# Mutations in a nanobody directed at a mouse rhodanese-like protein

A lysine, set in a loop near a helix bearing two tryptophans, marked the site studied on mouse thiosulfate sulfurtransferase/rhodanese-like domain-containing protein 3. All structures and effects on binding were computed, not measured.

Target sequence: MLARLVLGTSGRAALGSVEPALGGLKSIWRCSQAFCSTPKGVTYRELKSLLNSKDIMLIDVRNTLEILEQGKIPGSINIPLDEVGEALQMNPVDFKEKYCQVKPSKSDRLVFSCLAGVRSKKAMDTAISLGFNSAQHYAGGWKEWVTYEISEEKQES

Starting nanobody (VHH): DVQLVESGGGLVQPGGSLRLSCAASGFTFSRYSMGWFRQAPGKEREFIGAIYGSDGTTFYAISEKGRFTISRDNSKNTLYLQMNSLRPEDTAVYYCAKGYEFLTGSEELYTYWGQGTLVTVSS

Numbering ran sequentially along each chain, without an antibody scheme. Each design was made from, and compared with, the best one so far, termed the parent.

## p.Tyr100Trp

In essence, p.Tyr100Trp moved predicted binding neither way. Both rings at this CDR3 position rested against Ile150 and Glu153 on a target helix, suggesting that tyrosine already covered the useful surface. New contacts from binder Phe59 to target Lys72 and from binder Ser106 to the target Gln70 backbone brought no evident benefit, and tyrosine was retained.

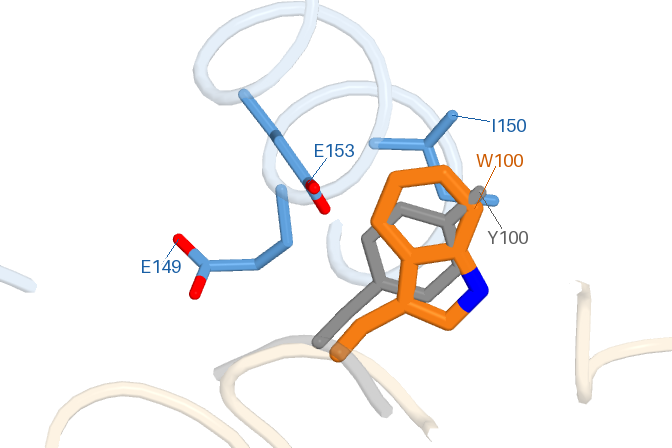
p.Tyr100Trp beside target Glu149, Ile150 and Glu153, with the old side chain gray, the new one orange and target residues blue. Each close-up shows one of several predicted models, with close polar atoms joined by dashes; only those that persist from model to model count as bonds in the text.

## p.Gly56Asp

The p.Gly56Asp variant seemed, in the model, to bind about as strongly as the parent. Neither residue at this CDR2 position made lasting contact with the target, so the added charge apparently found no partner. The parent stood.

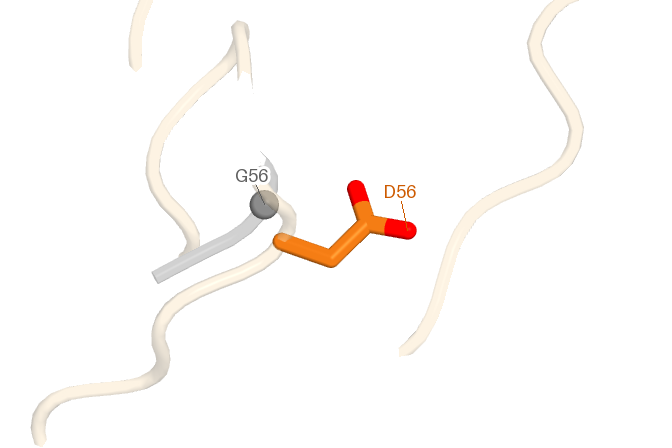
p.Gly56Asp, with no target residue near enough to draw.

## p.Glu101His

With p.Glu101His on the binder, predicted binding went down. In CDR3, Glu101 had formed a salt bridge with target Lys48 while lying near the like charge of target Glu149. The histidine variant could not be placed reliably, so its contacts offered no explanation, and it was dropped.

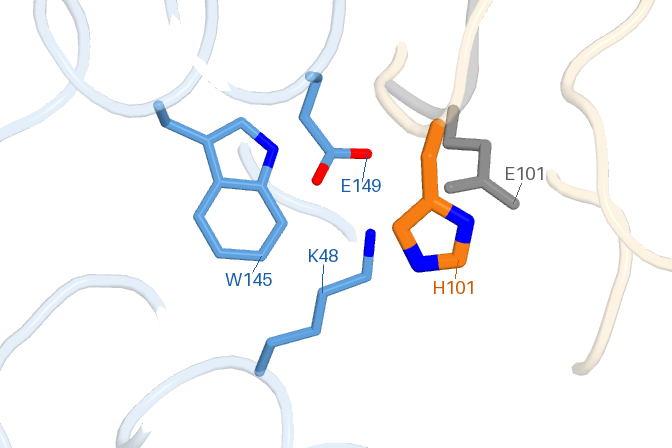
p.Glu101His with target Lys48, Trp145 and Glu149.

## p.Leu103Trp

Predicted affinity following p.Leu103Trp was maintained. Like leucine, tryptophan at this CDR3 position lay against target Lys72 and shared a backbone hydrogen bond with it. The larger ring also reached target Ile67 and Leu68, but binder Phe59 lost its hold on target Leu68 and Gly71. Gain and loss may have cancelled, and the mutation was not adopted.

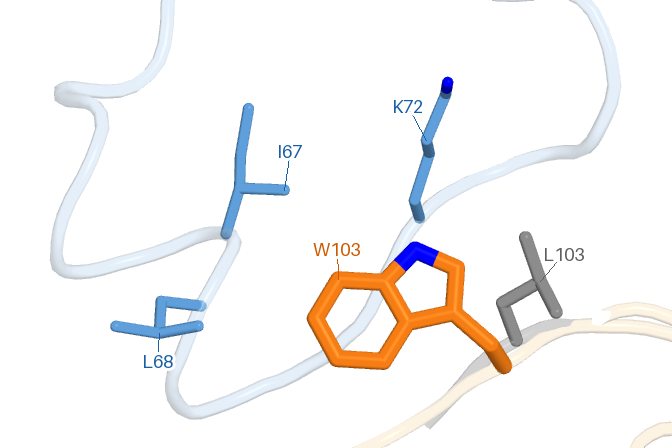
p.Leu103Trp with target Ile67, Leu68 and Lys72.

## p.Phe59Gly + p.Phe102Asn

Owing to p.Phe59Gly + p.Phe102Asn, the modelled complex weakened greatly. In the parent, CDR2 Phe59 had covered target Ile67, Leu68 and Gly71, while CDR3 Phe102 had nestled against target Trp142, Trp145, Val146 and Glu149. Without these rings no dependable arrangement emerged, and the pair was rejected. Lost hydrophobic burial was a plausible cause, although neither mutation was tested alone.

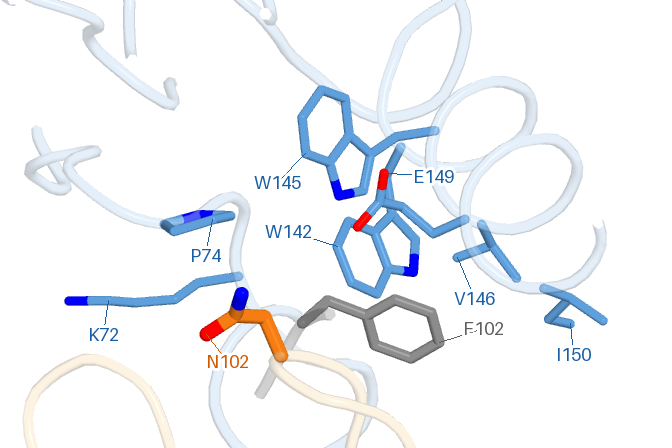
p.Phe102Asn among target Trp142, Trp145, Val146 and Glu149.

## p.Glu101Arg

In summary, p.Glu101Arg was a predicted improvement. Reversing this CDR3 charge exchanged the salt bridge to target Lys48 for one to target Glu149, leaving Lys48 as the nearby like charge. Binder Phe102 also gained contact with target Ile150. A long, positive side chain probably suited the acidic helix better, and this design became the parent.

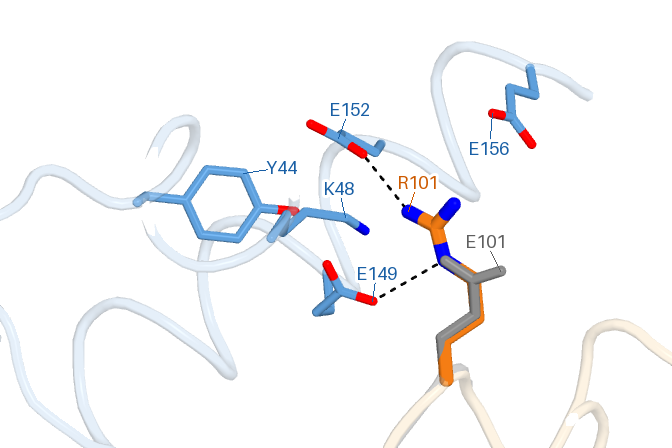
p.Glu101Arg with target Tyr44, Lys48, Glu149, Glu152 and Glu156.

## p.Ser106Asn

Essentially, p.Ser106Asn left computed binding where it was. The CDR3 serine had hydrogen-bonded to the backbone of target Glu69, whereas asparagine only grazed Leu68 and Glu69. Target Leu68 gained contact with binder Phe47 and a backbone hydrogen bond with binder Gly105, perhaps compensating. Serine was kept.

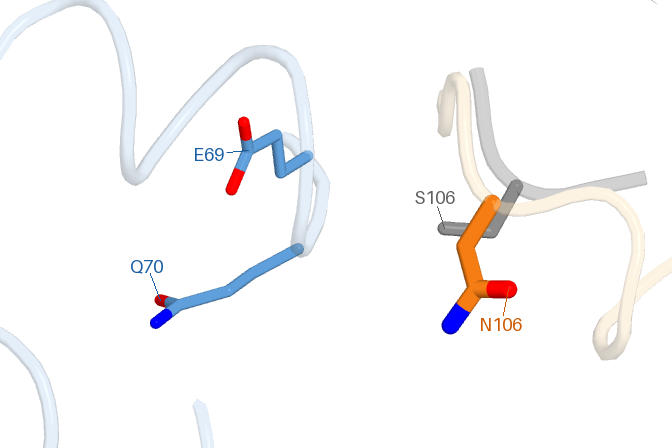
p.Ser106Asn with target Glu69 and Gln70.

## p.Leu103Val

The p.Leu103Val variant appeared, by prediction, to bind about as well as the parent. The shorter CDR3 residue gave up leucine's packing and backbone bond with target Lys72 and found no stable partner. Binder Tyr52 shifted from target Pro74 to Lys72, lying against it and bonding to its backbone, which may have offset the loss. Binder Tyr32 and Phe59 parted from target Glu153 and Ile67, respectively. The parent was unchanged.

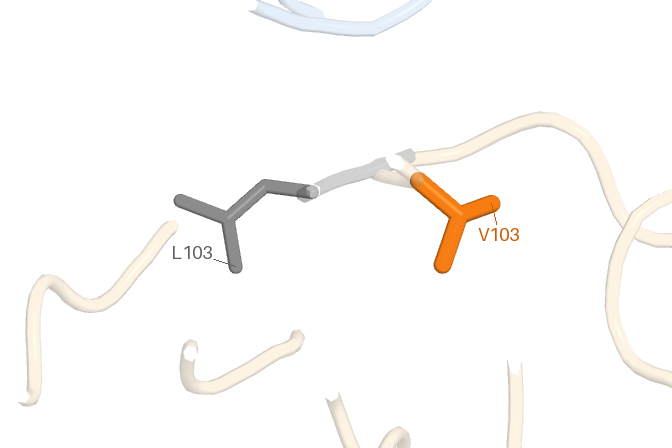
p.Leu103Val, with the old binder overlaid on the new pose and no target residue near enough to draw.

## p.Gly56Asp + p.Leu103Val

With p.Gly56Asp + p.Leu103Val on the binder, predicted binding went up, and both were carried forward. Asp56 in CDR2 still lacked a steady partner, and CDR3 Val103 merely brushed target Gln70 and Gly71 where leucine had held Lys72. Binder Tyr52 again engaged target Lys72, and binder Ser54 now met target Pro74. Binder Phe59 and Phe102 lost target Ile67 and Ile150, respectively, and binder Lys98 lost its salt bridge to target Glu153.

Each mutation had been neutral alone, albeit p.Gly56Asp in an earlier parent. Together they may have helped CDR2 settle against the target loop, but their own contacts did not explain the gain.

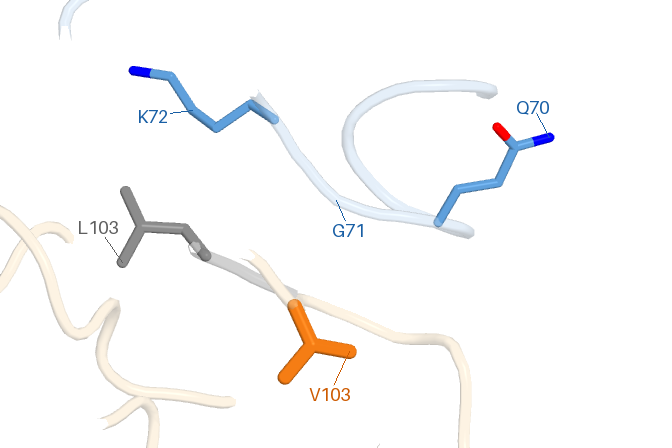
p.Leu103Val with target Gln70, Gly71 and Lys72.

## p.Tyr52His

Predicted affinity following p.Tyr52His increased over the parent's. Histidine in CDR2 preserved tyrosine's packing against target Lys72 and its hydrogen bond to that residue's backbone. Binder Asp55 gained a salt bridge with the same lysine, while binder Thr104 lost a backbone bond with target Gln70. The smaller ring may have let the charges approach each other. This design became the parent.

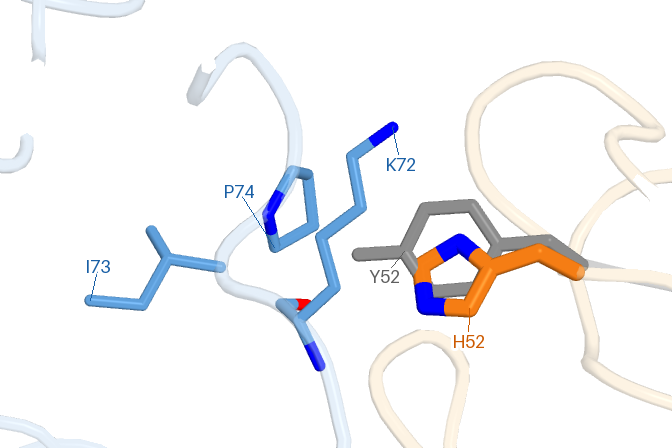
p.Tyr52His with target Lys72, Ile73 and Pro74.

## p.Ser106Thr

After p.Ser106Thr, the modelled complex held as firmly as before. Threonine kept this CDR3 position's backbone bond with target Glu69 and added a side-chain bond to that backbone, but binder His52 lost its hydrogen bond to target Lys72. The exchange was apparently even, and serine remained.

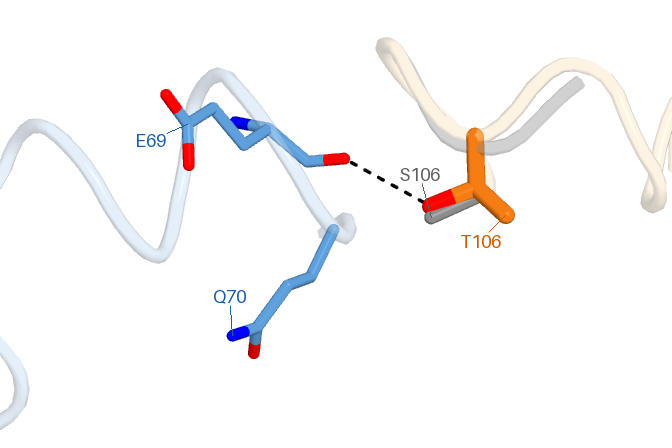
p.Ser106Thr with target Glu69 and Gln70.

## p.His52Trp + p.Phe102Tyr

Overall, p.His52Trp + p.Phe102Tyr was a large predicted setback. Both CDR2 His52 and CDR3 Phe102 had bonded to the target Lys72 backbone, with the phenyl ring seated on target Trp142, Val146 and Glu149. The variant yielded no trustworthy pose and was discarded. Tryptophan may have crowded the loop, or tyrosine's hydroxyl may have been costly to bury; the two effects could not be separated.

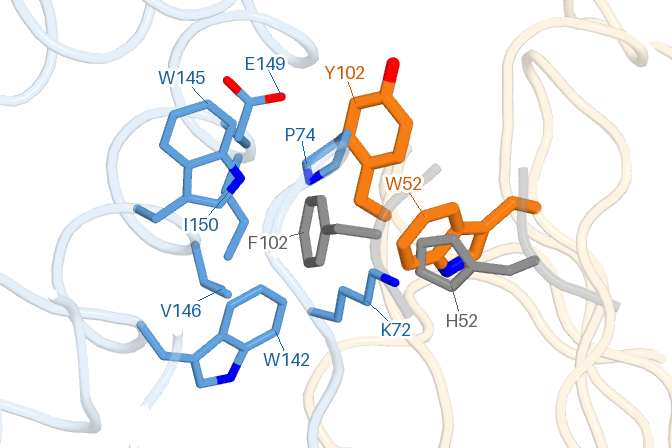
p.His52Trp + p.Phe102Tyr with target Lys72, Pro74, Trp142, Trp145, Val146 and Glu149.

## p.Asp55Glu + p.Phe59Met

In effect, p.Asp55Glu + p.Phe59Met did not shift predicted binding. Within CDR2, methionine covered target Ile67 and Leu68 as phenylalanine had, but glutamate lost aspartate's salt bridge to target Lys72. Binder His52 and Ser54 also left the target loop. New contacts may have compensated, from binder Tyr32 to target Glu153 and Glu156 and from binder Phe47 to target Leu68. Neither mutation was kept.

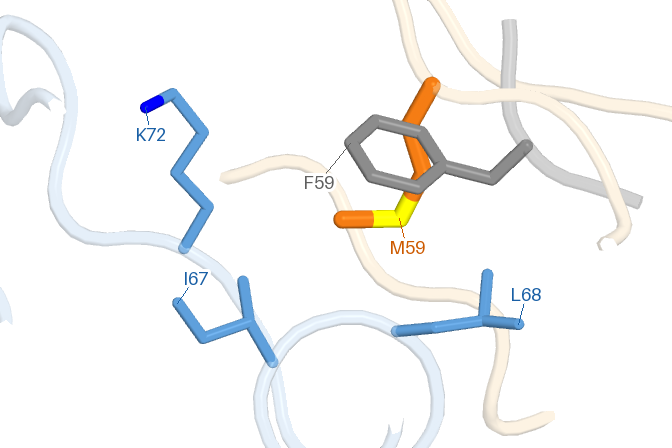
p.Phe59Met with target Ile67, Leu68 and Lys72.

## p.His52Phe + p.Tyr100Leu

The p.His52Phe + p.Tyr100Leu variant was predicted to bind far less strongly than the parent. Phenylalanine in CDR2 lacked the polar group with which histidine had bonded to the target Lys72 backbone, and leucine in CDR3 lacked the broad ring that had covered target Ile150 and Glu153. Either loss could have mattered, but the pose was too uncertain to tell. The pair was set aside.

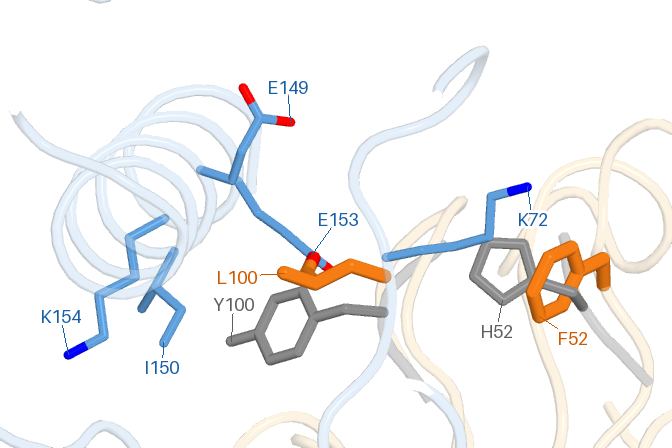
p.His52Phe + p.Tyr100Leu with target Lys72, Glu149, Ile150, Glu153 and Lys154.

## p.Tyr32Lys + p.His52Gln

With p.Tyr32Lys + p.His52Gln on the binder, predicted binding fell sharply. In CDR1, lysine formed a salt bridge with target Glu153, which tyrosine had scarcely reached. In CDR2, glutamine kept histidine's contacts with target Lys72, added a hydrogen bond to it and met target Pro74. Binder Asp55, Phe59 and Arg101 gained contacts with target Gly75, Lys72 and Glu149, respectively.

However, binder Ser54, Phe59 and Ile62 separated from target Pro74, Leu68 and Leu65, in that order. Polar gains may have failed to repay lost nonpolar packing, though the contacts did not clearly explain so large a fall. The parent was retained.

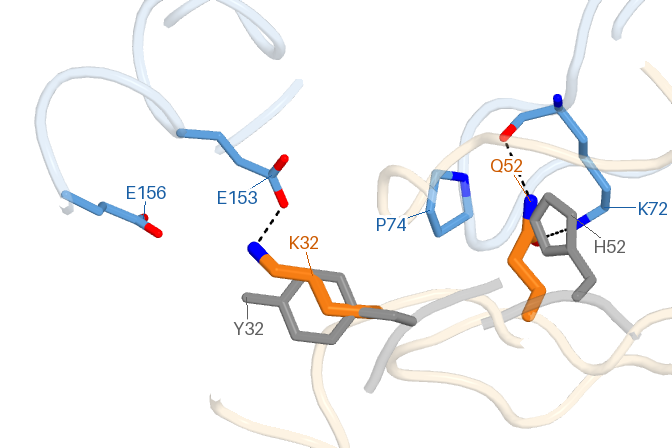
p.Tyr32Lys + p.His52Gln with target Lys72, Pro74, Glu153 and Glu156.

## p.Tyr52His + p.Gly56Asp + p.Glu101Arg + p.Leu103Val

The best design carried these four mutations. It had a confidently modelled interface and was predicted to bind far better than the starting nanobody.

Final sequence: DVQLVESGGGLVQPGGSLRLSCAASGFTFSRYSMGWFRQAPGKEREFIGAIHGSDDTTFYAISEKGRFTISRDNSKNTLYLQMNSLRPEDTAVYYCAKGYRFVTGSEELYTYWGQGTLVTVSS

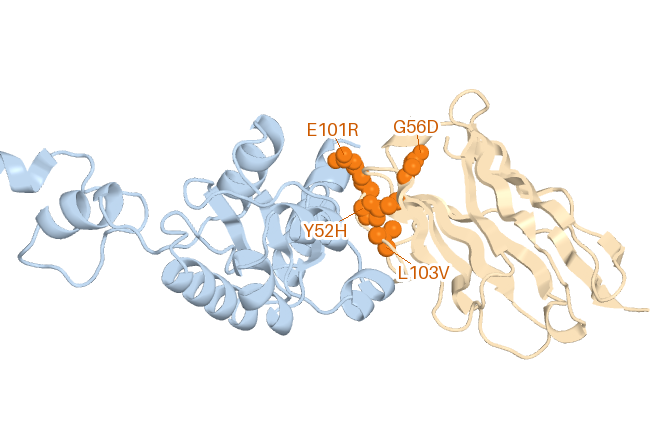
The whole final complex, with the target pale blue, the binder pale orange and side chains differing from the start as orange spheres.

## What the predictions favored

The predictions favored an aromatic CDR3 against the target helix, with binder Phe102 on target Trp142, Val146 and Glu149, and binder Tyr100 on target Ile150 and Glu153. Arginine was preferred to glutamate or histidine at binder position 101, although it finally rested on target Pro74 without its earlier salt bridge.

Around target Lys72, they favored a compact hydrogen-bonding ring, binder His52, supported by the acidic Asp55, with binder Ser54 on target Pro74. Binder Asp56 and Val103 helped only together. Nonpolar binder residues at 59 and 62 covered target Leu65, Ile67 and Leu68, while binder residues 104 to 106 bonded to the neighboring target backbone.

The changes to avoid were histidine at binder position 101 and, on the evidence of paired mutations only, replacement of binder Phe102, Tyr100 or His52. Extra hydrogen bonds or salt bridges did not by themselves ensure stronger predicted binding.